Interviewer: The target is a tail fiber assembly protein from the Citrobacter freundii complex.

Target sequence: IKPDDNGYPVASEPVIDYVATAEAERTSRMSVATLRINNLVEAQDDGDIADAELAELTTLREYRTKLRRLDVSNAPDVEWPAYPA

Starting minibinder: HRDEELEILLEFIERQLDFYREALGDDPEEFEQHRDFLYDFLRRRYPGYARYLFRFFKYFRYDFLQ

This is the structural model for those sequences.
């Protein structure tokens, strides 16, 4: 059984929950950022952090804050902040 | 159209896996943990696609770290 030639949905159009998916994406990106932040904080606490790593820690905290404040209610139209390199 | 919706889901998956490669490229164990978490989330959220998702992640899990 196939859709007709005009692309009519055959009464079983799956609903992609864009908001729930975007919330999961934000959570995943925050988790990855937090992992790196925690490693850098440990290096900082040990007095073993380079200047470049201090700058990375600052940009990662800003990135995580942008994610936390990101409005995903208009998914899939979400402007994801870029992961700091 | 069902093909279009599956493509949207696949694009989301590819976008997340690309993000994991960029952010976790030097840590294959963390990459795999986040990949497996993504699979588990999608499997539960979109049960109508569960068999396709299982095949997709099974066949591609090995190649994403190489």
């Amino acid at each position: 059984i196939k859709p007709d030639d005009n692309g009519y949905p055959v009464a079983s159009e799956p609903v992609i929950d864009y908001v729930a998916t975007a919330e999961a994406e934000r959570t995943s990106r925050m988790s990855v950022a937090t992992l790196r932040i925690n490693n850098l904080v440990e290096a900082q606490d040990d007095g073993d952090i380079a200047d470049a790593e201090l700058a990375e820690l600052t940009t990662l905290r800003e990135y995580r804050t942008k994610l936390r404040r990101l409005d995903v209610s208009n998914a899939p139209d979400v402007e994801w902040p870029a992961y700091p390199a | 159209h069902r093909d279009e919706e599956l493509e949207i889901l696949l694009e989301f998956i590819e976008r997340q896996l690309d993000f994991y490669r960029e952010a976790l490229g030097d840590d294959p164990e963390e990459f795999e943990q986040h990949r497996d978490f993504l699979y588990d989330f999608l499997r539960r959220r979109y049960p109508g696609y569960a068999r396709y998702l299982f095949r997709f992640f099974k066949y591609f899990r090995y190649d994403f770290l190489q």

Designer: All structures and binding outcomes here are computed, not measured.

Interviewer: Would I regret ordering the binder changes R15H+F19L+E30R+H34Y?

Designer: Probably; predicted binding gets worse. Neither version settles convincingly on the target, so contacts can't explain why.

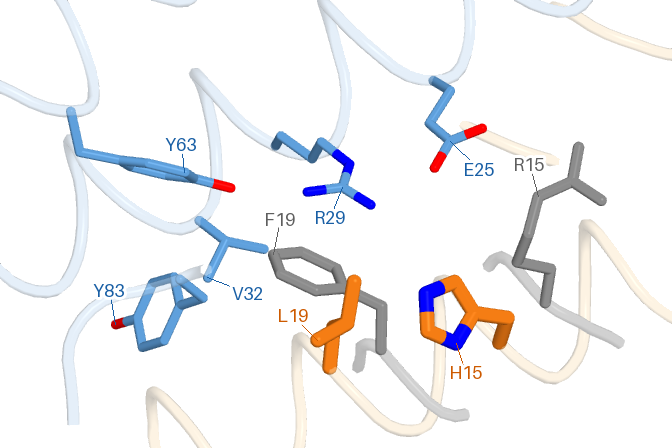
F19L and R15H near target E25, R29, V32, Y63 and Y83, with old side chains gray, new ones orange and target residues blue. Dashes in these pictures mark polar contacts in a single prediction; some don't hold up in repeat predictions, and the text doesn't count them.

Interviewer: How does R55Y+K58F+D63E affect affinity?

Designer: There is no discernible predicted effect. These changes in helix 3 leave the binder's placement uncertain, and the start remains the parent sequence.

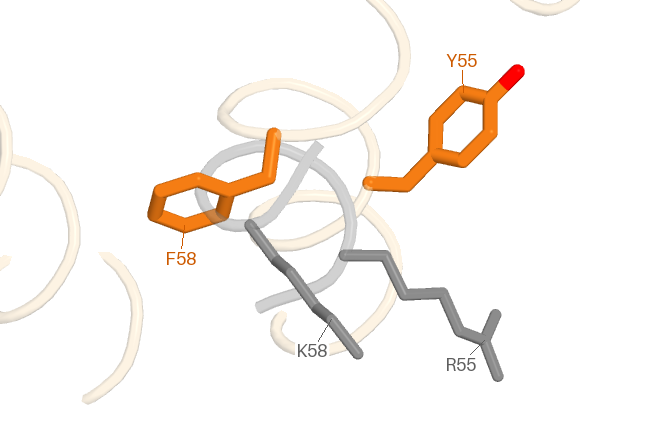
R55Y and K58F, with no target residue close enough to draw.

Interviewer: Tell me if F19M+Y20E+L24V compromises binding.

Designer: Yes, predicted binding is compromised. Helix 1 gives up aromatic and nonpolar bulk, which might matter, but there is no reliable interface to inspect.

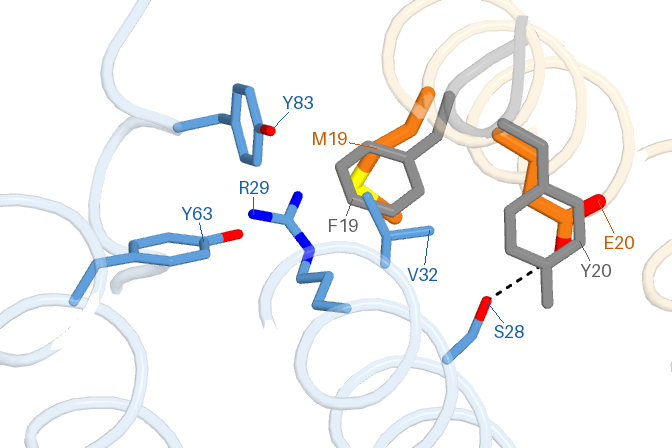
F19M and Y20E near target S28, R29, V32, Y63 and Y83.

Interviewer: Would H1M+E30L+H34Y make binding worse or better?

Designer: Neither, as modelled, although a defined pose appears. In helix 2, L30 meets target L35, while Y34 hydrogen-bonds to target S31 and leans on V32 and L35. Binder M1 makes no lasting contact. The changes aren't kept.

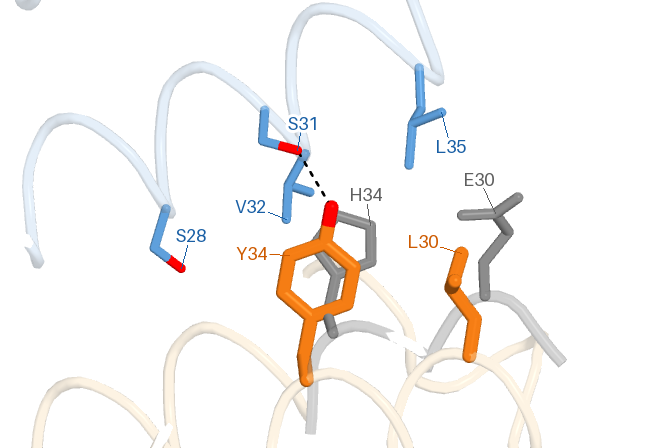
H34Y and E30L near target S28, S31, V32 and L35.

Interviewer: Does F19M alone make the association less stable?

Designer: Yes, it is predicted to be less stable. The pose is unresolved, but this isolated change suggests that a flexible methionine can't stand in for the aromatic ring.

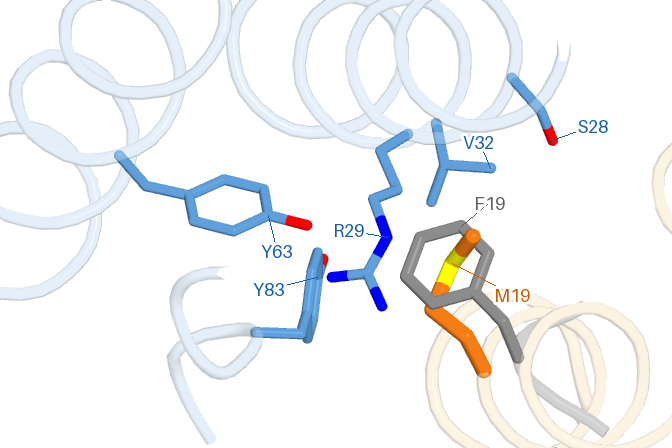
F19M near target S28, R29, V32, Y63 and Y83.

Interviewer: Is I8F something I'd regret ordering?

Designer: No, predicted binding improves greatly. The binder takes up a clear pose, with F8 on helix 1 nestled against target I16, Y18, T21 and P76. A broad ring probably covers this largely nonpolar patch better than branched isoleucine. This becomes the parent sequence.

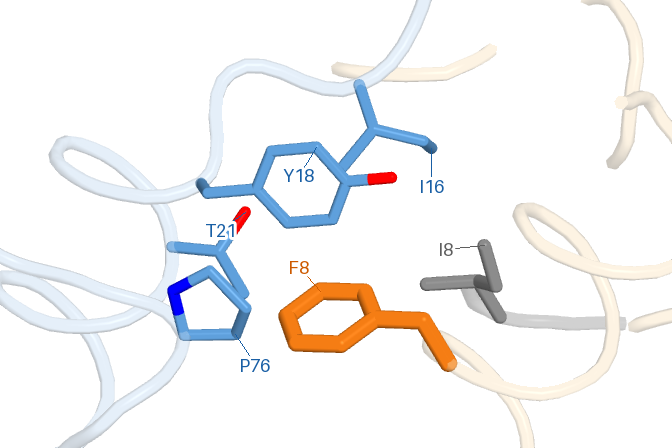
I8F near target I16, Y18, T21 and P76.

Interviewer: Evaluate the effect of E5I+A23I+Y46H+Y52M on affinity.

Designer: Predicted affinity falls sharply, and the pose becomes uncertain. In the parent sequence, E5 touches target I16, A23 touches target Y83, and Y52 has no consistent partner. The loop residue Y46 rests on target I16 and hydrogen-bonds to T21 and the D17 backbone. A shorter histidine may not reach these partners, though its effect isn't isolated.

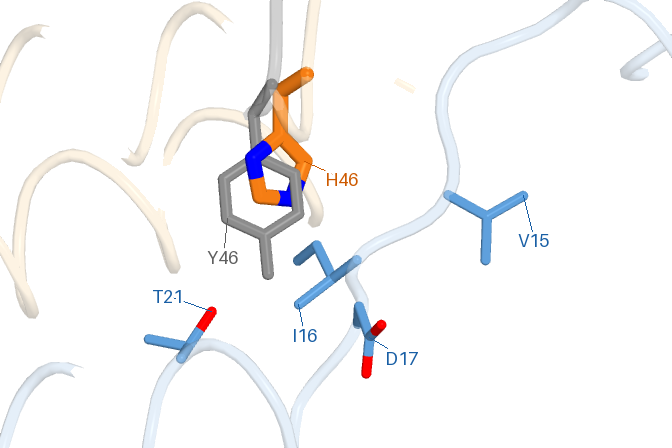
Y46H near target V15, I16, D17 and T21.

Interviewer: Does E5D+F12V+F41M compromise binding?

Designer: It doesn't; it strengthens predicted binding. D5 stays against target I16 and adds a hydrogen bond to Y18, perhaps because the shorter acid is better placed. V12 still meets target T21 and E25, and M41 on helix 2 still meets target A24, so neither site seems to need a ring.

Elsewhere, the binder's A23 backbone gains a hydrogen bond to target R36, while Q16 loses its bond to target S28 and E30 eases off target L35. The changes enter the parent sequence together and share the credit.

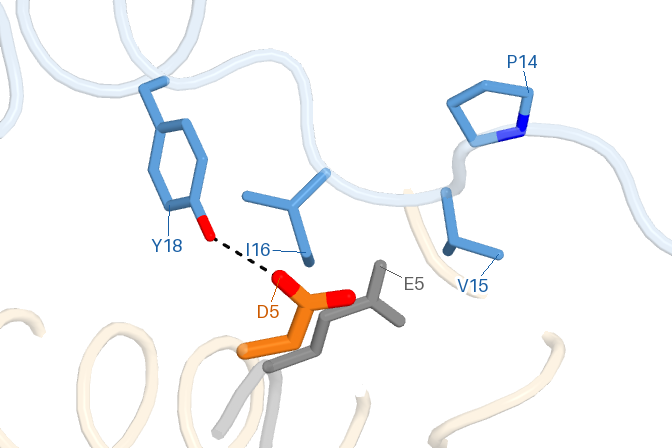
E5D near target P14, V15, I16 and Y18.

Interviewer: Hypothetically, would D5M+E30W+R45K+Y46Q bind worse or better?

Designer: Far worse, by prediction, with no dependable pose. Binder E30 and R45 only graze the target beforehand, so the likelier causes are losing D5's hydrogen bond and Y46's ring and hydroxyl.

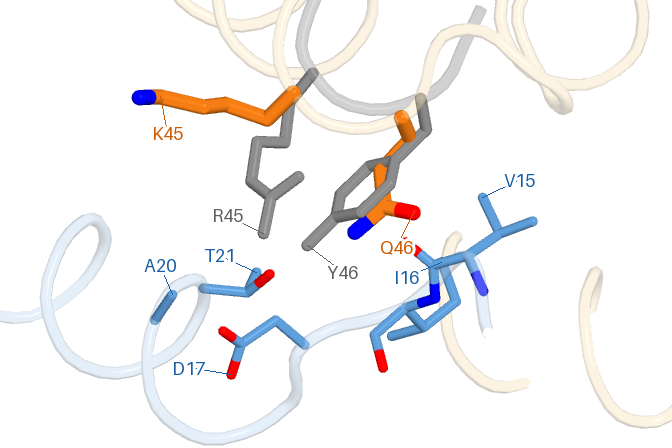
Y46Q and R45K, overlaid on the parent sequence's pose, near target V15, I16, D17, A20 and T21.

Interviewer: Does L9F+F19L+Y20F+Y49R destabilize the association?

Designer: Yes, the modelled association is much less stable and loses its clear geometry. In the parent sequence, L9 and Y49 contact target I16, F19 lies against target R29, V32, Y63 and Y83, and Y20 hydrogen-bonds to target S28. Removing F19's ring or Y20's hydroxyl could hurt, as could putting a charge beside target I16.

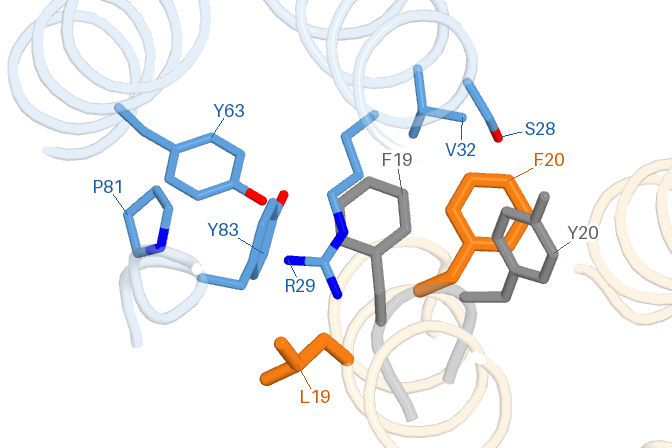
F19L and Y20F, overlaid on the parent sequence's pose, near target S28, R29, V32, Y63 and Y83.

Interviewer: Binding-wise, would I regret D5Q+V12I+Q16H?

Designer: Probably; computed binding weakens. Q5 trades the hydrogen bond with target Y18 for one with the I16 backbone. I12 loses target E25, and H16 bonds to target S28 instead of R29. Binder F8 also slips off target I16 and T21, F19 leaves target Y63, and D3 approaches the like-charged target E13. The new bonds apparently don't make up for this.

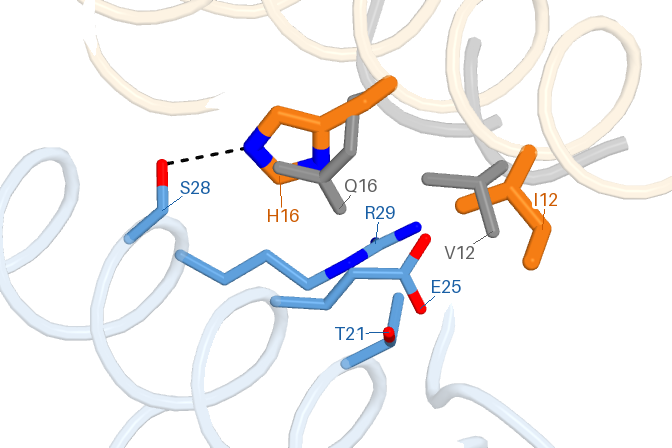
Q16H and V12I near target T21, E25, S28 and R29.

Interviewer: What does F8W+L9F+V12A do to affinity?

Designer: Predicted affinity drops steeply. W8 and F9 keep the same partners, but little A12 loses target T21 and only brushes E25. The binder shifts, and its A23 backbone lets go of target R36, although Q16 regains its bond to target S28. Extra bulk next to a gap may seat helix 1 poorly.

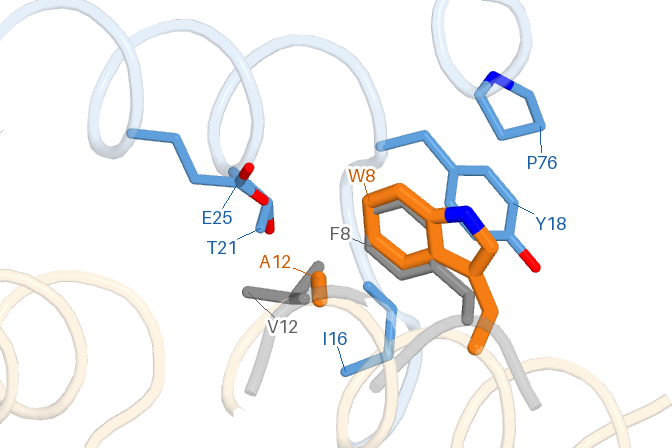
F8W and V12A near target I16, Y18, T21, E25 and P76.

Interviewer: Tell me if E14R compromises binding.

Designer: No, predicted binding is intact. Neither side chain at this helix 1 position engages the target consistently, which may be why reversing the charge is tolerated. Binder Q16 picks up a hydrogen bond to target S28 without evident benefit, and the parent sequence stays.

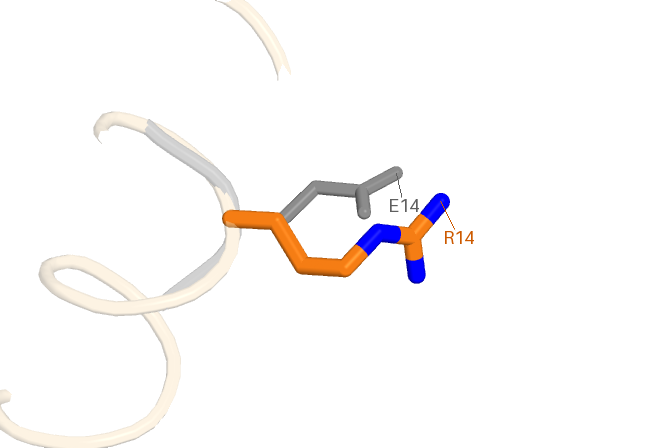
E14R, with no target residue close enough to draw.

Interviewer: Would R43A make this a worse binder or a better one?

Designer: Worse, as predicted. Neither residue holds on to the target, so contacts don't explain it. Arginine might support the binder's own fold around helix 2.

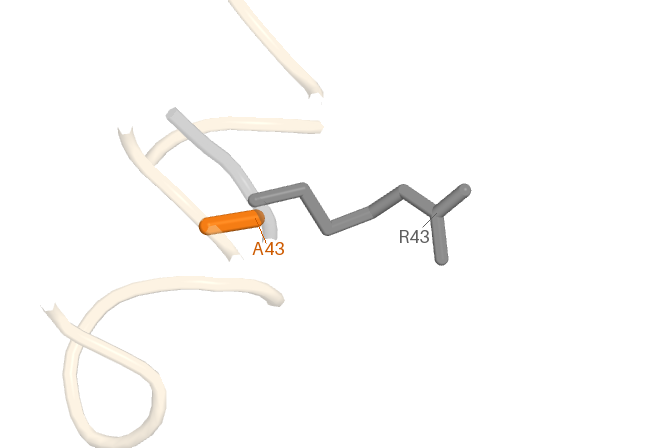
R43A, with no target residue close enough to draw.

Interviewer: Does F19Y+E22V+A23M+H34N make the association less stable?

Designer: No, it is predicted to become more stable. Y19 keeps the ring's contacts and adds a hydrogen bond to the target's R29 backbone. V22 reaches target A85 as well as Y83. M23 gives up target Y83 and the hydrogen bond to R36, but its longer side chain lies against V32, A33, R36 and L60.

N34 only skims target S28 and V32, whereas H34 rests on V32. Meanwhile binder Y20 gains contact with target V32, and E30 with target L35. Broader nonpolar coverage plausibly helps, though no change is isolated. All join the parent sequence.

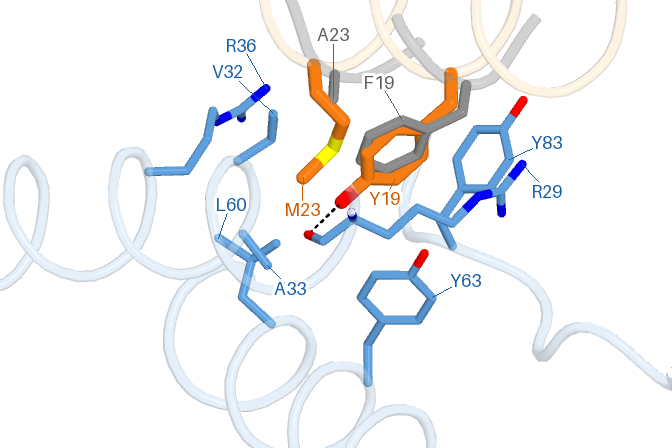
F19Y and A23M near target R29, V32, A33, R36, L60, Y63 and Y83.

Interviewer: Is P47Q an order I'd regret?

Designer: Probably; predicted binding gets far worse, and the pose turns unreliable. P47 has no persistent target contact, but its rigidity may shape the binder loop that presents Y46 and Y49.

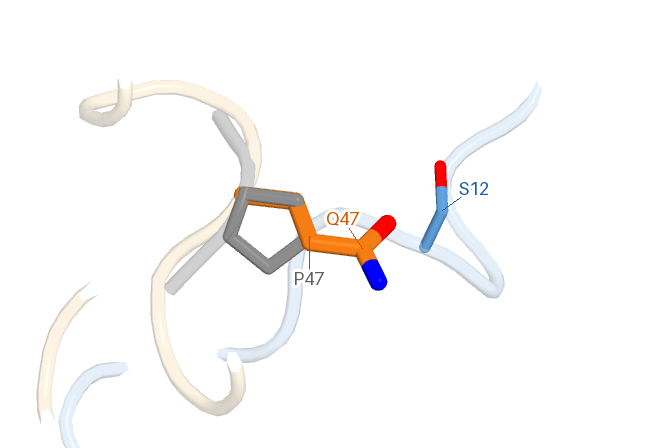
P47Q, overlaid on the parent sequence's pose, near target S12.

Interviewer: Which design is best overall?

Designer: The one carrying I8F, E5D+F12V+F41M and F19Y+E22V+A23M+H34N. It has a well-defined modelled interface and is predicted to bind far better than the start.

Final sequence: HRDEDLEFLLEVIERQLDYYRVMLGDDPEEFEQNRDFLYDMLRRRYPGYARYLFRFFKYFRYDFLQ

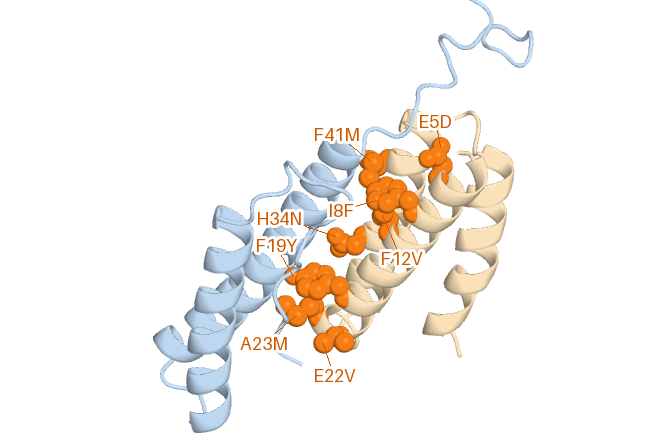
The final complex, with the target pale blue, the binder pale orange and side chains that differ from the start as orange spheres.

Interviewer: What does this target want from a binder?

Designer: The predictions favor an interface carried by helix 1, with aromatic anchors at positions 8 and 19. Phenylalanine at 8, on the target's I16, Y18 and P76 patch, has the clearest support. Tyrosine at 19 offers both a ring and a hydrogen bond beside target R29.

With evidence only from combined changes, they also favor a short acid at 5, valine at 12 and 22, hydrogen-bonding Q16 and Y20, and a long nonpolar side chain at 23. In the binder's loop, they favor tyrosines at 46 and 49 against target I16.

They argue against replacing P47, trimming R43 to alanine or removing the ring at 19, and against enlarging 8 and 9 while shrinking 12.